A nanobody against bacterial ribonuclease Z

The surface that the nanobody covered lay toward the C-terminal end of bacterial ribonuclease Z, a tRNA-processing enzyme. It comprised the face of a helix, a short arginine-bearing strand with the loop leading into it, and a second loop containing adjacent prolines. Nothing was tested in an assay, and all structures and effects on binding described here were computed.

Target sequence: MQVHFIGSGDAFGSGGRFNTCFHLSGREANFLIDCGASSLIALRQQQIDLNAIQSILVTHFHADHFGGLPFFMLDAQFHSRRTAPLTVAGPAGIEDRYRQLTELMFPGSSATTPRFPLHFIELVAGAGQQVGALEVDAFEVNHGNAGGPFHGYRVTVEGRTIAYTGDTEWTDSLVDLARDTDLFIAEAYFHEKRVKLHLDHASLTANLGRLEARRIVLTHMSPDMIGRPLAPPFEAARDGLRIAL

Starting binder sequence: QVQLVESGGGSVQAGGSLRLSCAASGRTFSDYIYAWFRQAPGKERENVAVISAEGDETYYAESVKGRFTISRDNAKNTVYLQMNSLKPEDTAVYYCAALELSRDGDQYYIIRFYWGQGTQVTVSS

Predicted complex (target, then binder):
Amino acid sequence: MQVHFIGSGDAFGSGGRFNTCFHLSGREANFLIDCGASSLIALRQQQIDLNAIQSILVTHFHADHFGGLPFFMLDAQFHSRRTAPLTVAGPAGIEDRYRQLTELMFPGSSATTPRFPLHFIELVAGAGQQVGALEVDAFEVNHGNAGGPFHGYRVTVEGRTIAYTGDTEWTDSLVDLARDTDLFIAEAYFHEKRVKLHLDHASLTANLGRLEARRIVLTHMSPDMIGRPLAPPFEAARDGLRIAL
Amino acid sequence: QVQLVESGGGSVQAGGSLRLSCAASGRTFSDYIYAWFRQAPGKERENVAVISAEGDETYYAESVKGRFTISRDNAKNTVYLQMNSLKPEDTAVYYCAALELSRDGDQYYIIRFYWGQGTQVTVSS
Repeated sequence: MQVHFIGSGDAFGSGGRFNTCFHLSGREANFLIDCGASSLIALRQQQIDLNAIQSILVTHFHADHFGGLPFFMLDAQFHSRRTAPLTVAGPAGIEDRYRQLTELMFPGSSATTPRFPLHFIELVAGAGQQVGALEVDAFEVNHGNAGGPFHGYRVTVEGRTIAYTGDTEWTDSLVDLARDTDLFIAEAYFHEKRVKLHLDHASLTANLGRLEARRIVLTHMSPDMIGRPLAPPFEAARDGLRIAL
Repeated sequence: QVQLVESGGGSVQAGGSLRLSCAASGRTFSDYIYAWFRQAPGKERENVAVISAEGDETYYAESVKGRFTISRDNAKNTVYLQMNSLKPEDTAVYYCAALELSRDGDQYYIIRFYWGQGTQVTVSS
């Protein structure tokens, strides 16, 4: 399994980084976790074969996490001319939120007959949900009231387990999310400053003894966080980072 | 397996100093990351300081920056926490922890934590 950080940035382009998008690929599996507003550009820059992506997991309905879906689908329809099925999985309302977004961004898009099968799966908090070859455990996380439900994901595929917090302040469900993972990807928005609804490096470090993951990579960084020293054993994400599992 | 034994705890007046020691024993085939944690009554255990396996990188919680120093002596297999300018808020049980790392080619990953039994630090005003 490879985890490729296509975009490791926040909603504001901090550090010139692209919005959240993780590309995960193995022998058979090929999927994204999140697809933010700038993610299609980043995917092109990394020369990702977009038609080979089987599924996209969406953590929540903020533009820096799902706002790239209209661009991804427009490319699939008219430029890359996709024929392979695509599954989009996310919180309750994922299909309706996508359709509203696409029609707003590309008026008339709902009248286009798709050239490929497009499927939607609603994920609910709970274990053992299937998305193709993926086993997805969805965790409710704490990111407020607008643009939810808000998920962290634990994905088991090809004998590896990868977890991503999504956007959240510290919540004890993150201990179970991280447990026995090969890779735990966590938001660390500020280095020491606590802001409602976001994780910070200090909160993660304070709870380090409870995060039972083989590797911990921090992402979604503000300008305050980018380039700051990390507590061992944390690793910093960057656009283009590749992790072999 | 690593066994960790803390020492150097005790009672001190505010503004005073203490030096905690953590002696590591057992078979160790790779360098470990070491950390100090503390737990005040009624609170969760929290990280205080971390030192890398090579000793060249350190991290401190904001509440202790500039007052506490973590260090290691590889010849003695001992980790230290020098605590200066102590405050009543520093009163806690202090735990040494070791993070076992594994190497597979050029990759590192965390295997497990080992914990000491803890040493009491009490700072009176």

Residues are numbered sequentially along each chain, not by an antibody convention. In the starting complex, the binder's framework residues Phe37, Asn47 and Trp115, together with Tyr59 of CDR2, lay along the target helix between His201 and Gly209. The binder's Ile33 and Val50 met the proline loop, while CDR3 reached the helix, Pro233, Arg214 and Arg215. Each variant was built on the baseline, the best design up to that point, and compared with it.

The first change was Leu99Ile, at a CDR3 residue that had rested against the target's Pro233. The binder's predicted affinity rose, and the variant became the baseline. Ile99 only grazed the target's Leu208, but the binder's framework residue Glu44 now lay against Arg210. Since isoleucine branches closer to the backbone than leucine, it may have adjusted how the binder sat on the helix; its own contacts did not explain the gain.

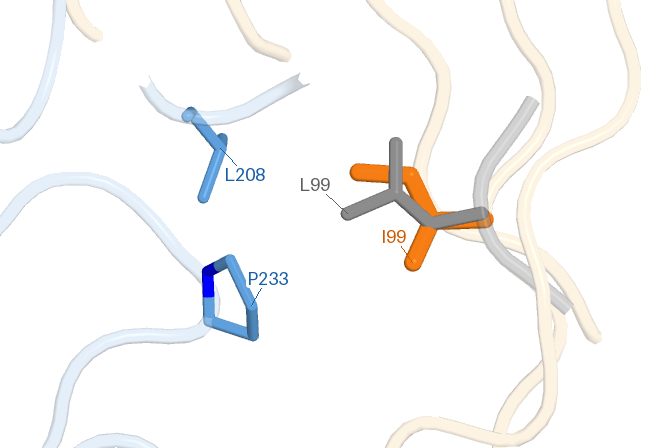
Leu99Ile beside the target's Leu208 and Pro233, with the old side chain in gray, the new one in orange and target residues in blue. Here and below, any dashes link polar atoms that lie close in one sampled model; the text goes by what most predictions agree on, which may be fewer bonds.

Tyr109Ala+Ile110Leu altered neighboring CDR3 residues. Tyr109 had lain against the target's Arg215 and hydrogen-bonded to the backbone of Ala244. Ile110 had packed against Arg214 and Pro233, its main chain hydrogen-bonded to that of Arg214. Set against the baseline, this variant was predicted to be a far weaker binder, and it was dropped. No reliable bound arrangement emerged. Removing the aromatic ring or moving the branch point of residue 110 could each have loosened the loop's hold.

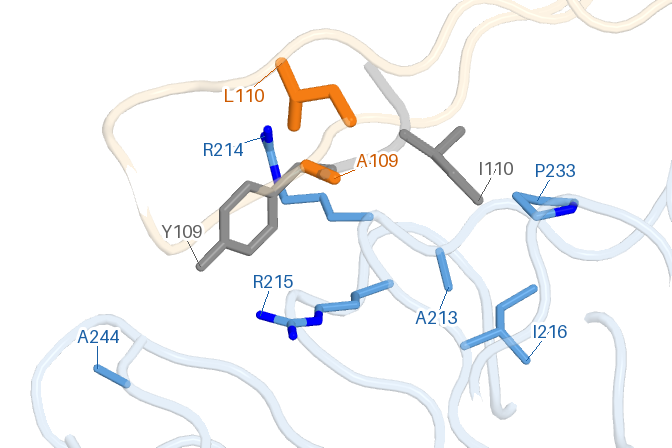
Tyr109Ala+Ile110Leu near the target's Arg214, Arg215, Pro233 and Ala244.

Ser52Gly+Asp104Glu+Phe113Trp spanned two loops. Ser52 of CDR2 had brushed the target's Pro232. In CDR3, Asp104 had made no lasting contact, and Phe113 had covered the target's Leu208 and Gly209. The binder bearing these changes was expected to stick better than the baseline, and all three were kept. Trp113 covered the same helix residues, Gly52 still brushed Pro232, Glu104 found no steady partner, and Ile99 now packed against Pro233. A glycine leaves a helix surface open to a broad ring, so tryptophan plausibly suited this spot, although its contribution was not isolated.

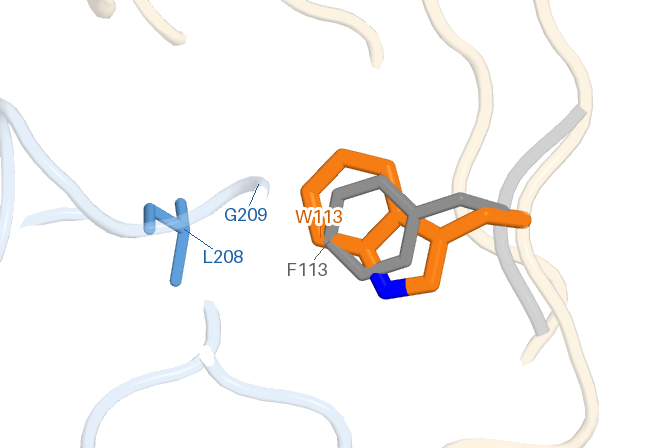
Phe113Trp beside the target's Leu208 and Gly209.

Tyr109Ile+Ile111Lys came next in CDR3. Tyr109 had by now been lying against both Arg214 and Arg215 of the target, whereas Ile111 had no persistent contact. With this modification the computed affinity rose, and the pair entered the baseline. Ile109 lay against the same arginines, and Lys111 remained free of the target. An aromatic ring was evidently unnecessary at 109, perhaps because an aliphatic group can also rest on the hydrocarbon part of arginine. The contacts did not reveal which change helped.

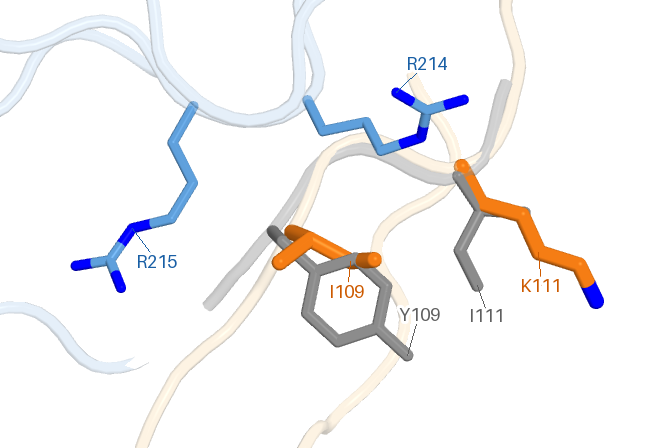
Tyr109Ile+Ile111Lys with the target's Arg214 and Arg215.

In Gly52Thr+Tyr108Glu+Ile110Tyr, two of the replaced residues had been marginal, Gly52 grazing the target's Pro232 and Tyr108 grazing Arg215. The third, Ile110, had been seated against Arg214 and Pro233. The variant was a much weaker binder than the baseline in the prediction and was discarded. It could not be placed on the target with confidence. Tyrosine may have fitted poorly where isoleucine had sat, but the other changes could have contributed.

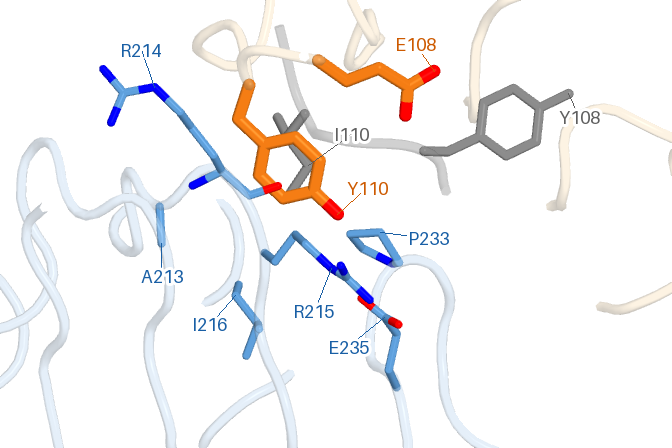
Tyr108Glu and Ile110Tyr, laid onto the earlier design's pose, near the target's Arg214, Arg215, Pro233 and Glu235.

Ile33Met+Ile109Val+Ile110Arg replaced three isoleucines. Ile33 of CDR1 had packed against the target's Pro232 and Pro233, Ile109 against Arg214 and Arg215, and Ile110 against Arg214 and Pro233. The binder carrying them was predicted to stick far worse, so the baseline stood. Its position on the target was uncertain. Arginine at 110 would have brought a long, positive side chain close to the target's own arginines, a likely liability, though it was not tested separately.

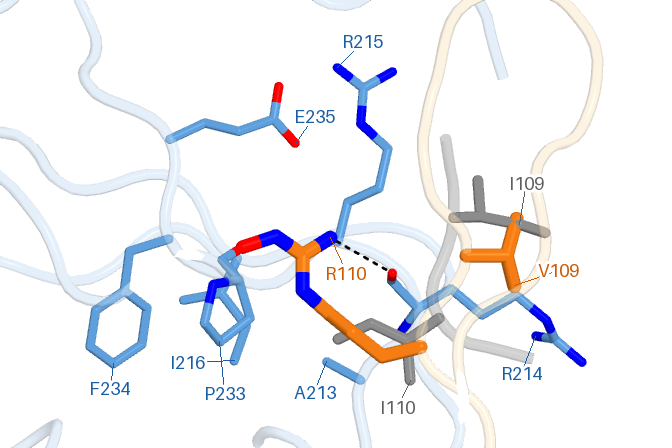
Ile109Val and Ile110Arg near the target's Arg214, Arg215 and Pro233.

Asp106Asn removed a negative charge from a CDR3 residue that had no stable contact with the target. Predicted affinity held steady, and the change was not adopted. Asn106 likewise stayed clear of the surface, which suggested that this charge mattered little to recognition.

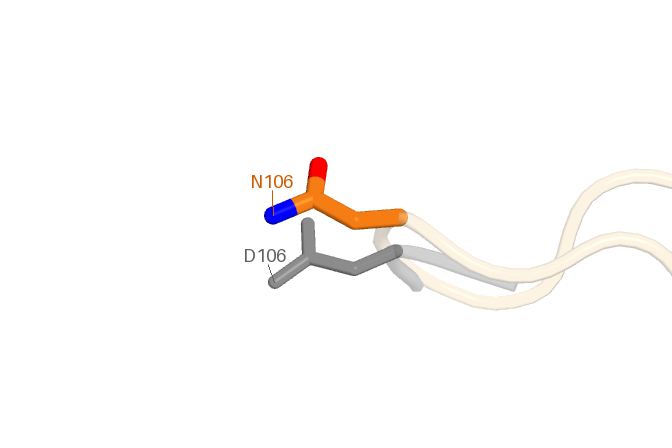
Asp106Asn, with no target residue near enough to be drawn.

Arg103Lys exchanged one basic residue for another in CDR3, where Arg103 had also lacked a regular partner on the target. The variant was computed to be about equivalent to the baseline, which was retained. Lys103 made no steady contact either, so there was probably little for the exchange to disturb.

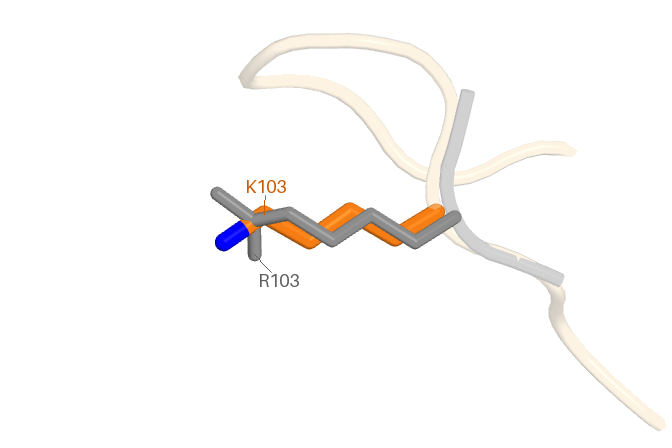
Arg103Lys, with no target residue within drawing range.

Gln107Gly removed a CDR3 side chain that had lain against the target's Arg215 and hydrogen-bonded to it. The binder bearing it was expected to stick about as well as the baseline, and it was not taken forward. Gly107 only skimmed Arg215, and a salt bridge between the binder's Lys65 and the target's Glu192 disappeared. These polar contacts may have been worth little overall, as is common where water competes for the same groups.

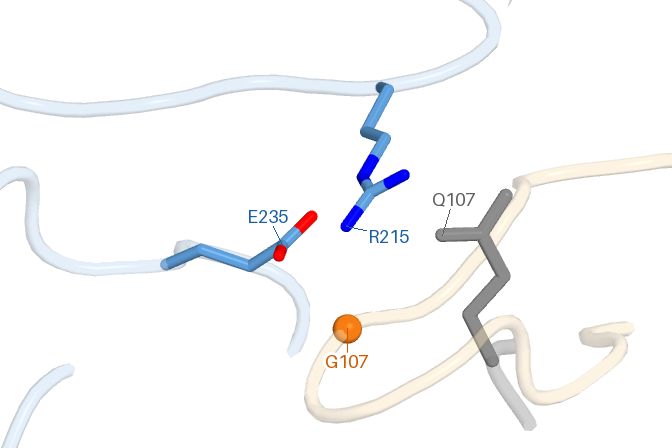
Gln107Gly near the target's Arg215 and Glu235, with the old binder laid onto the new pose.

Gly52Asp+Tyr108Phe+Ile110Pro revisited the light contacts of Gly52 with the target's Pro232 and Tyr108 with Arg215, along with the packing and main-chain bond of Ile110 at Arg214. Modelled affinity fell sharply, and the changes were rejected. No dependable complex was obtained. Proline restricts the backbone and lacks an amide hydrogen, so it could have upset the pairing with Arg214, although Asp52 and Phe108 could not be cleared.

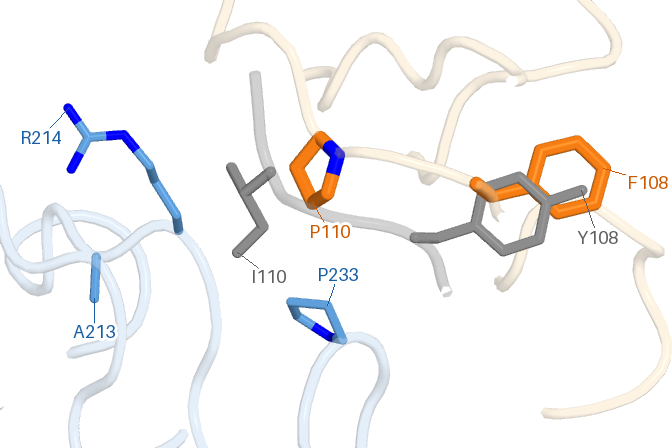
Tyr108Phe and Ile110Pro, laid onto the earlier design's pose, near the target's Ala213, Arg214 and Pro233.

Ile110Glu changed only the residue that had packed against the target's Arg214 and Pro233 and formed the main-chain hydrogen bond. Compared with the baseline, it was a far weaker predicted binder and was set aside. Again no convincing bound arrangement was found, and here one change was sufficient. Although glutamate might seem a natural partner for arginine, this site apparently called for nonpolar packing. Together with the leucine, tyrosine, arginine and proline variants, the result suggested that isoleucine's particular shape helped hold the two backbones together.

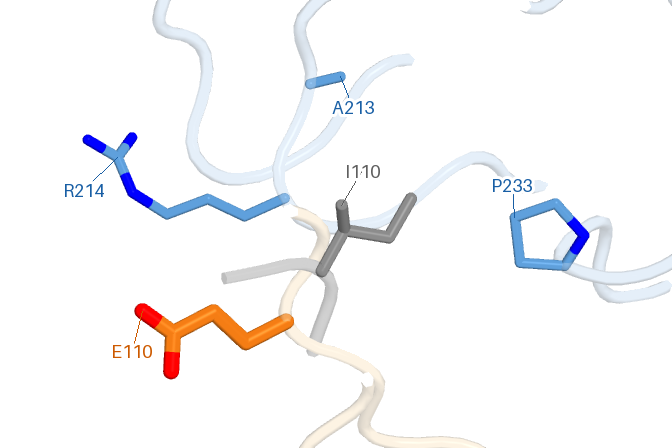
Ile110Glu, laid onto the earlier design's pose, beside the target's Ala213, Arg214 and Pro233.

Glu57Asp+Asp106Asn shortened Glu57 of CDR2, which had rested on the target's Pro232, and neutralized the unengaged Asp106. This binder was predicted to stick about as well as the baseline, which stayed in place. Asp57 made only glancing contact with Pro232, and Asn106 made none that lasted. The packing supplied by the longer glutamate therefore appeared dispensable.

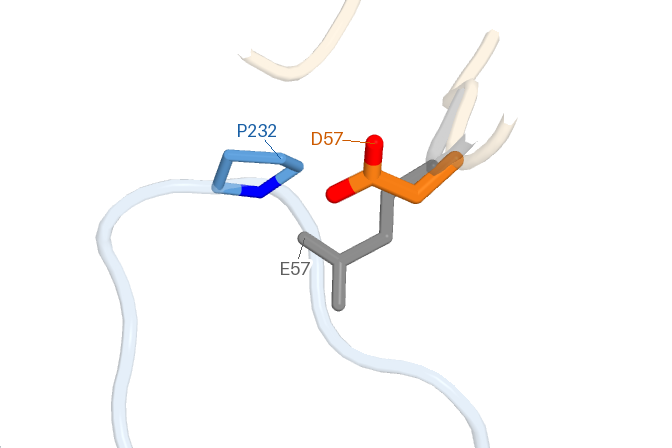
Glu57Asp beside the target's Pro232.

Glu57Lys+Ile99Tyr reversed the charge of the residue resting on the target's Pro232 and enlarged Ile99, which in this baseline only just reached Pro233. Computed affinity dropped steeply, and neither change was kept. The variant had no well-defined placement. Tyrosine may have been too bulky for a position that had accommodated leucine and isoleucine, but the charge reversal was an equally possible cause.

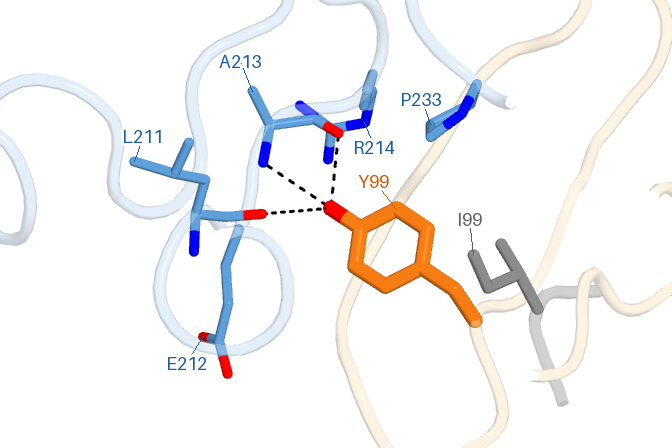
Ile99Tyr near the target's Leu211, Ala213, Arg214 and Pro233.

Asp56Ser+Glu57Asp+Gln107Gly trimmed three side chains. Asp56 of CDR2 had no consistent contact, Glu57 had lain on the target's Pro232, and Gln107 had hydrogen-bonded to Arg215. The variant was roughly equivalent to the baseline in predicted strength and did not replace it. Ser56 remained unengaged, Asp57 and Gly107 retained only faint contact, and the bridge from the binder's Lys65 to Glu192 was again lost. All of these interactions seemed peripheral.

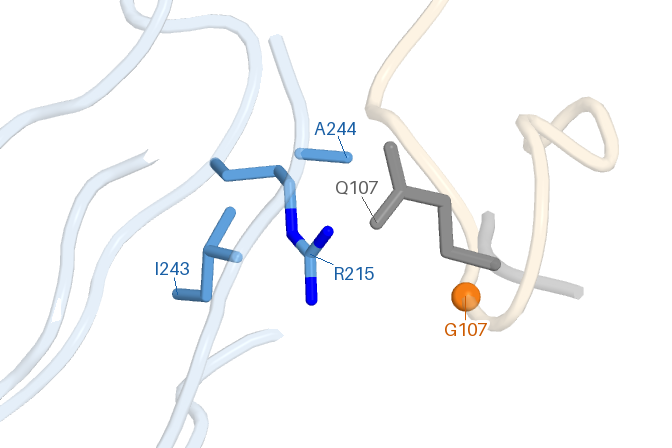
Gln107Gly near the target's Arg215, Ile243 and Ala244.

Glu57Asp+Gln107Gly shortened the same partners of the target's Pro232 and Arg215 while leaving Asp56 intact. The resulting binder was expected to hold about as well as the baseline, which again remained. Asp57 grazed Pro232, and Gly107 had no steady contact at all, further evidence that the glutamine's hydrogen bond was expendable.

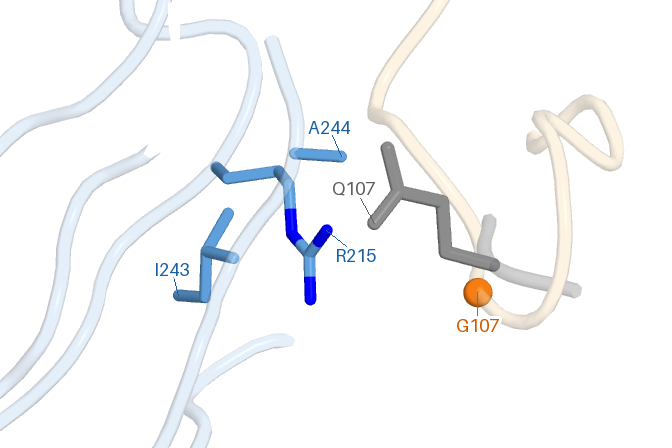
Gln107Gly with the target's Arg215, Ile243 and Ala244.

Leu101Val+Gln107Gly combined two CDR3 changes. Leu101 had made no sustained contact with the target, while Gln107 had packed against and hydrogen-bonded to Arg215. Predicted affinity rose, and both changes were kept. Val101 did not engage the target, and Gly107 only brushed Arg215 and Glu235, but the contacts around them shifted. The binder's Tyr108 now packed against Pro232 and Pro233, Ile110 also reached Ile216, and Ile109 left the arginines. Since Gln107Gly alone had been neutral, Val101 was implicated, either by itself or with the flexible glycine, probably through a reshaping of the loop.

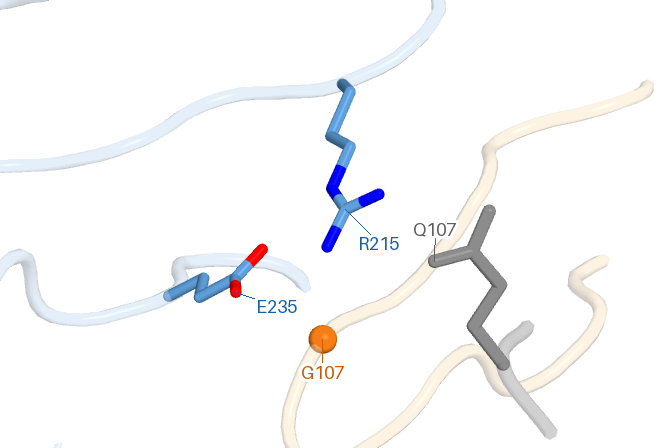
Gln107Gly near the target's Arg215 and Glu235, with the previous binder laid onto the new pose.

This variant was the best design overall, with a confidently modelled interface and far stronger predicted binding than the starting nanobody. It carried Ser52Gly+Leu99Ile+Leu101Val+Asp104Glu+Gln107Gly+Tyr109Ile+Ile111Lys+Phe113Trp.

Final binder sequence: QVQLVESGGGSVQAGGSLRLSCAASGRTFSDYIYAWFRQAPGKERENVAVIGAEGDETYYAESVKGRFTISRDNAKNTVYLQMNSLKPEDTAVYYCAAIEVSREGDGYIIKRWYWGQGTQVTVSS

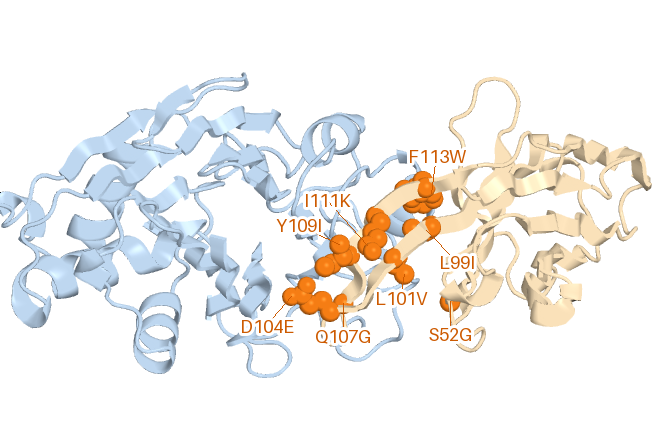
The whole final complex, with the target in pale blue, the binder in pale orange and the side chains that differ from the start as orange spheres.

For this target, the predictions favored isoleucine at binder position 110, packed against Arg214, Ile216 and Pro233 and paired through its main chain with Arg214. They favored broad aromatic side chains over Gly209 of the target helix, supplied by the binder's Phe37, Trp113 and Trp115, and nonpolar surfaces against Pro232 and Pro233, supplied by Ile33, Val50 and Tyr108. The binder's Asn47 and Tyr59 completed the cover of the helix, although these, like several of the other contact residues, were never varied. Salt bridges joined the binder's Glu44, Lys65 and Glu104 to the target's Arg210, Glu192 and Arg215, respectively, but the Lys65 bridge could be lost at no evident predicted cost. Conservative changes at 57, 103 and 106, and glycine at 107, were tolerated. The predictions argued most clearly against glutamate at 110, and more tentatively against any other replacement there, or a large ring at 99 combined with a positive charge at 57.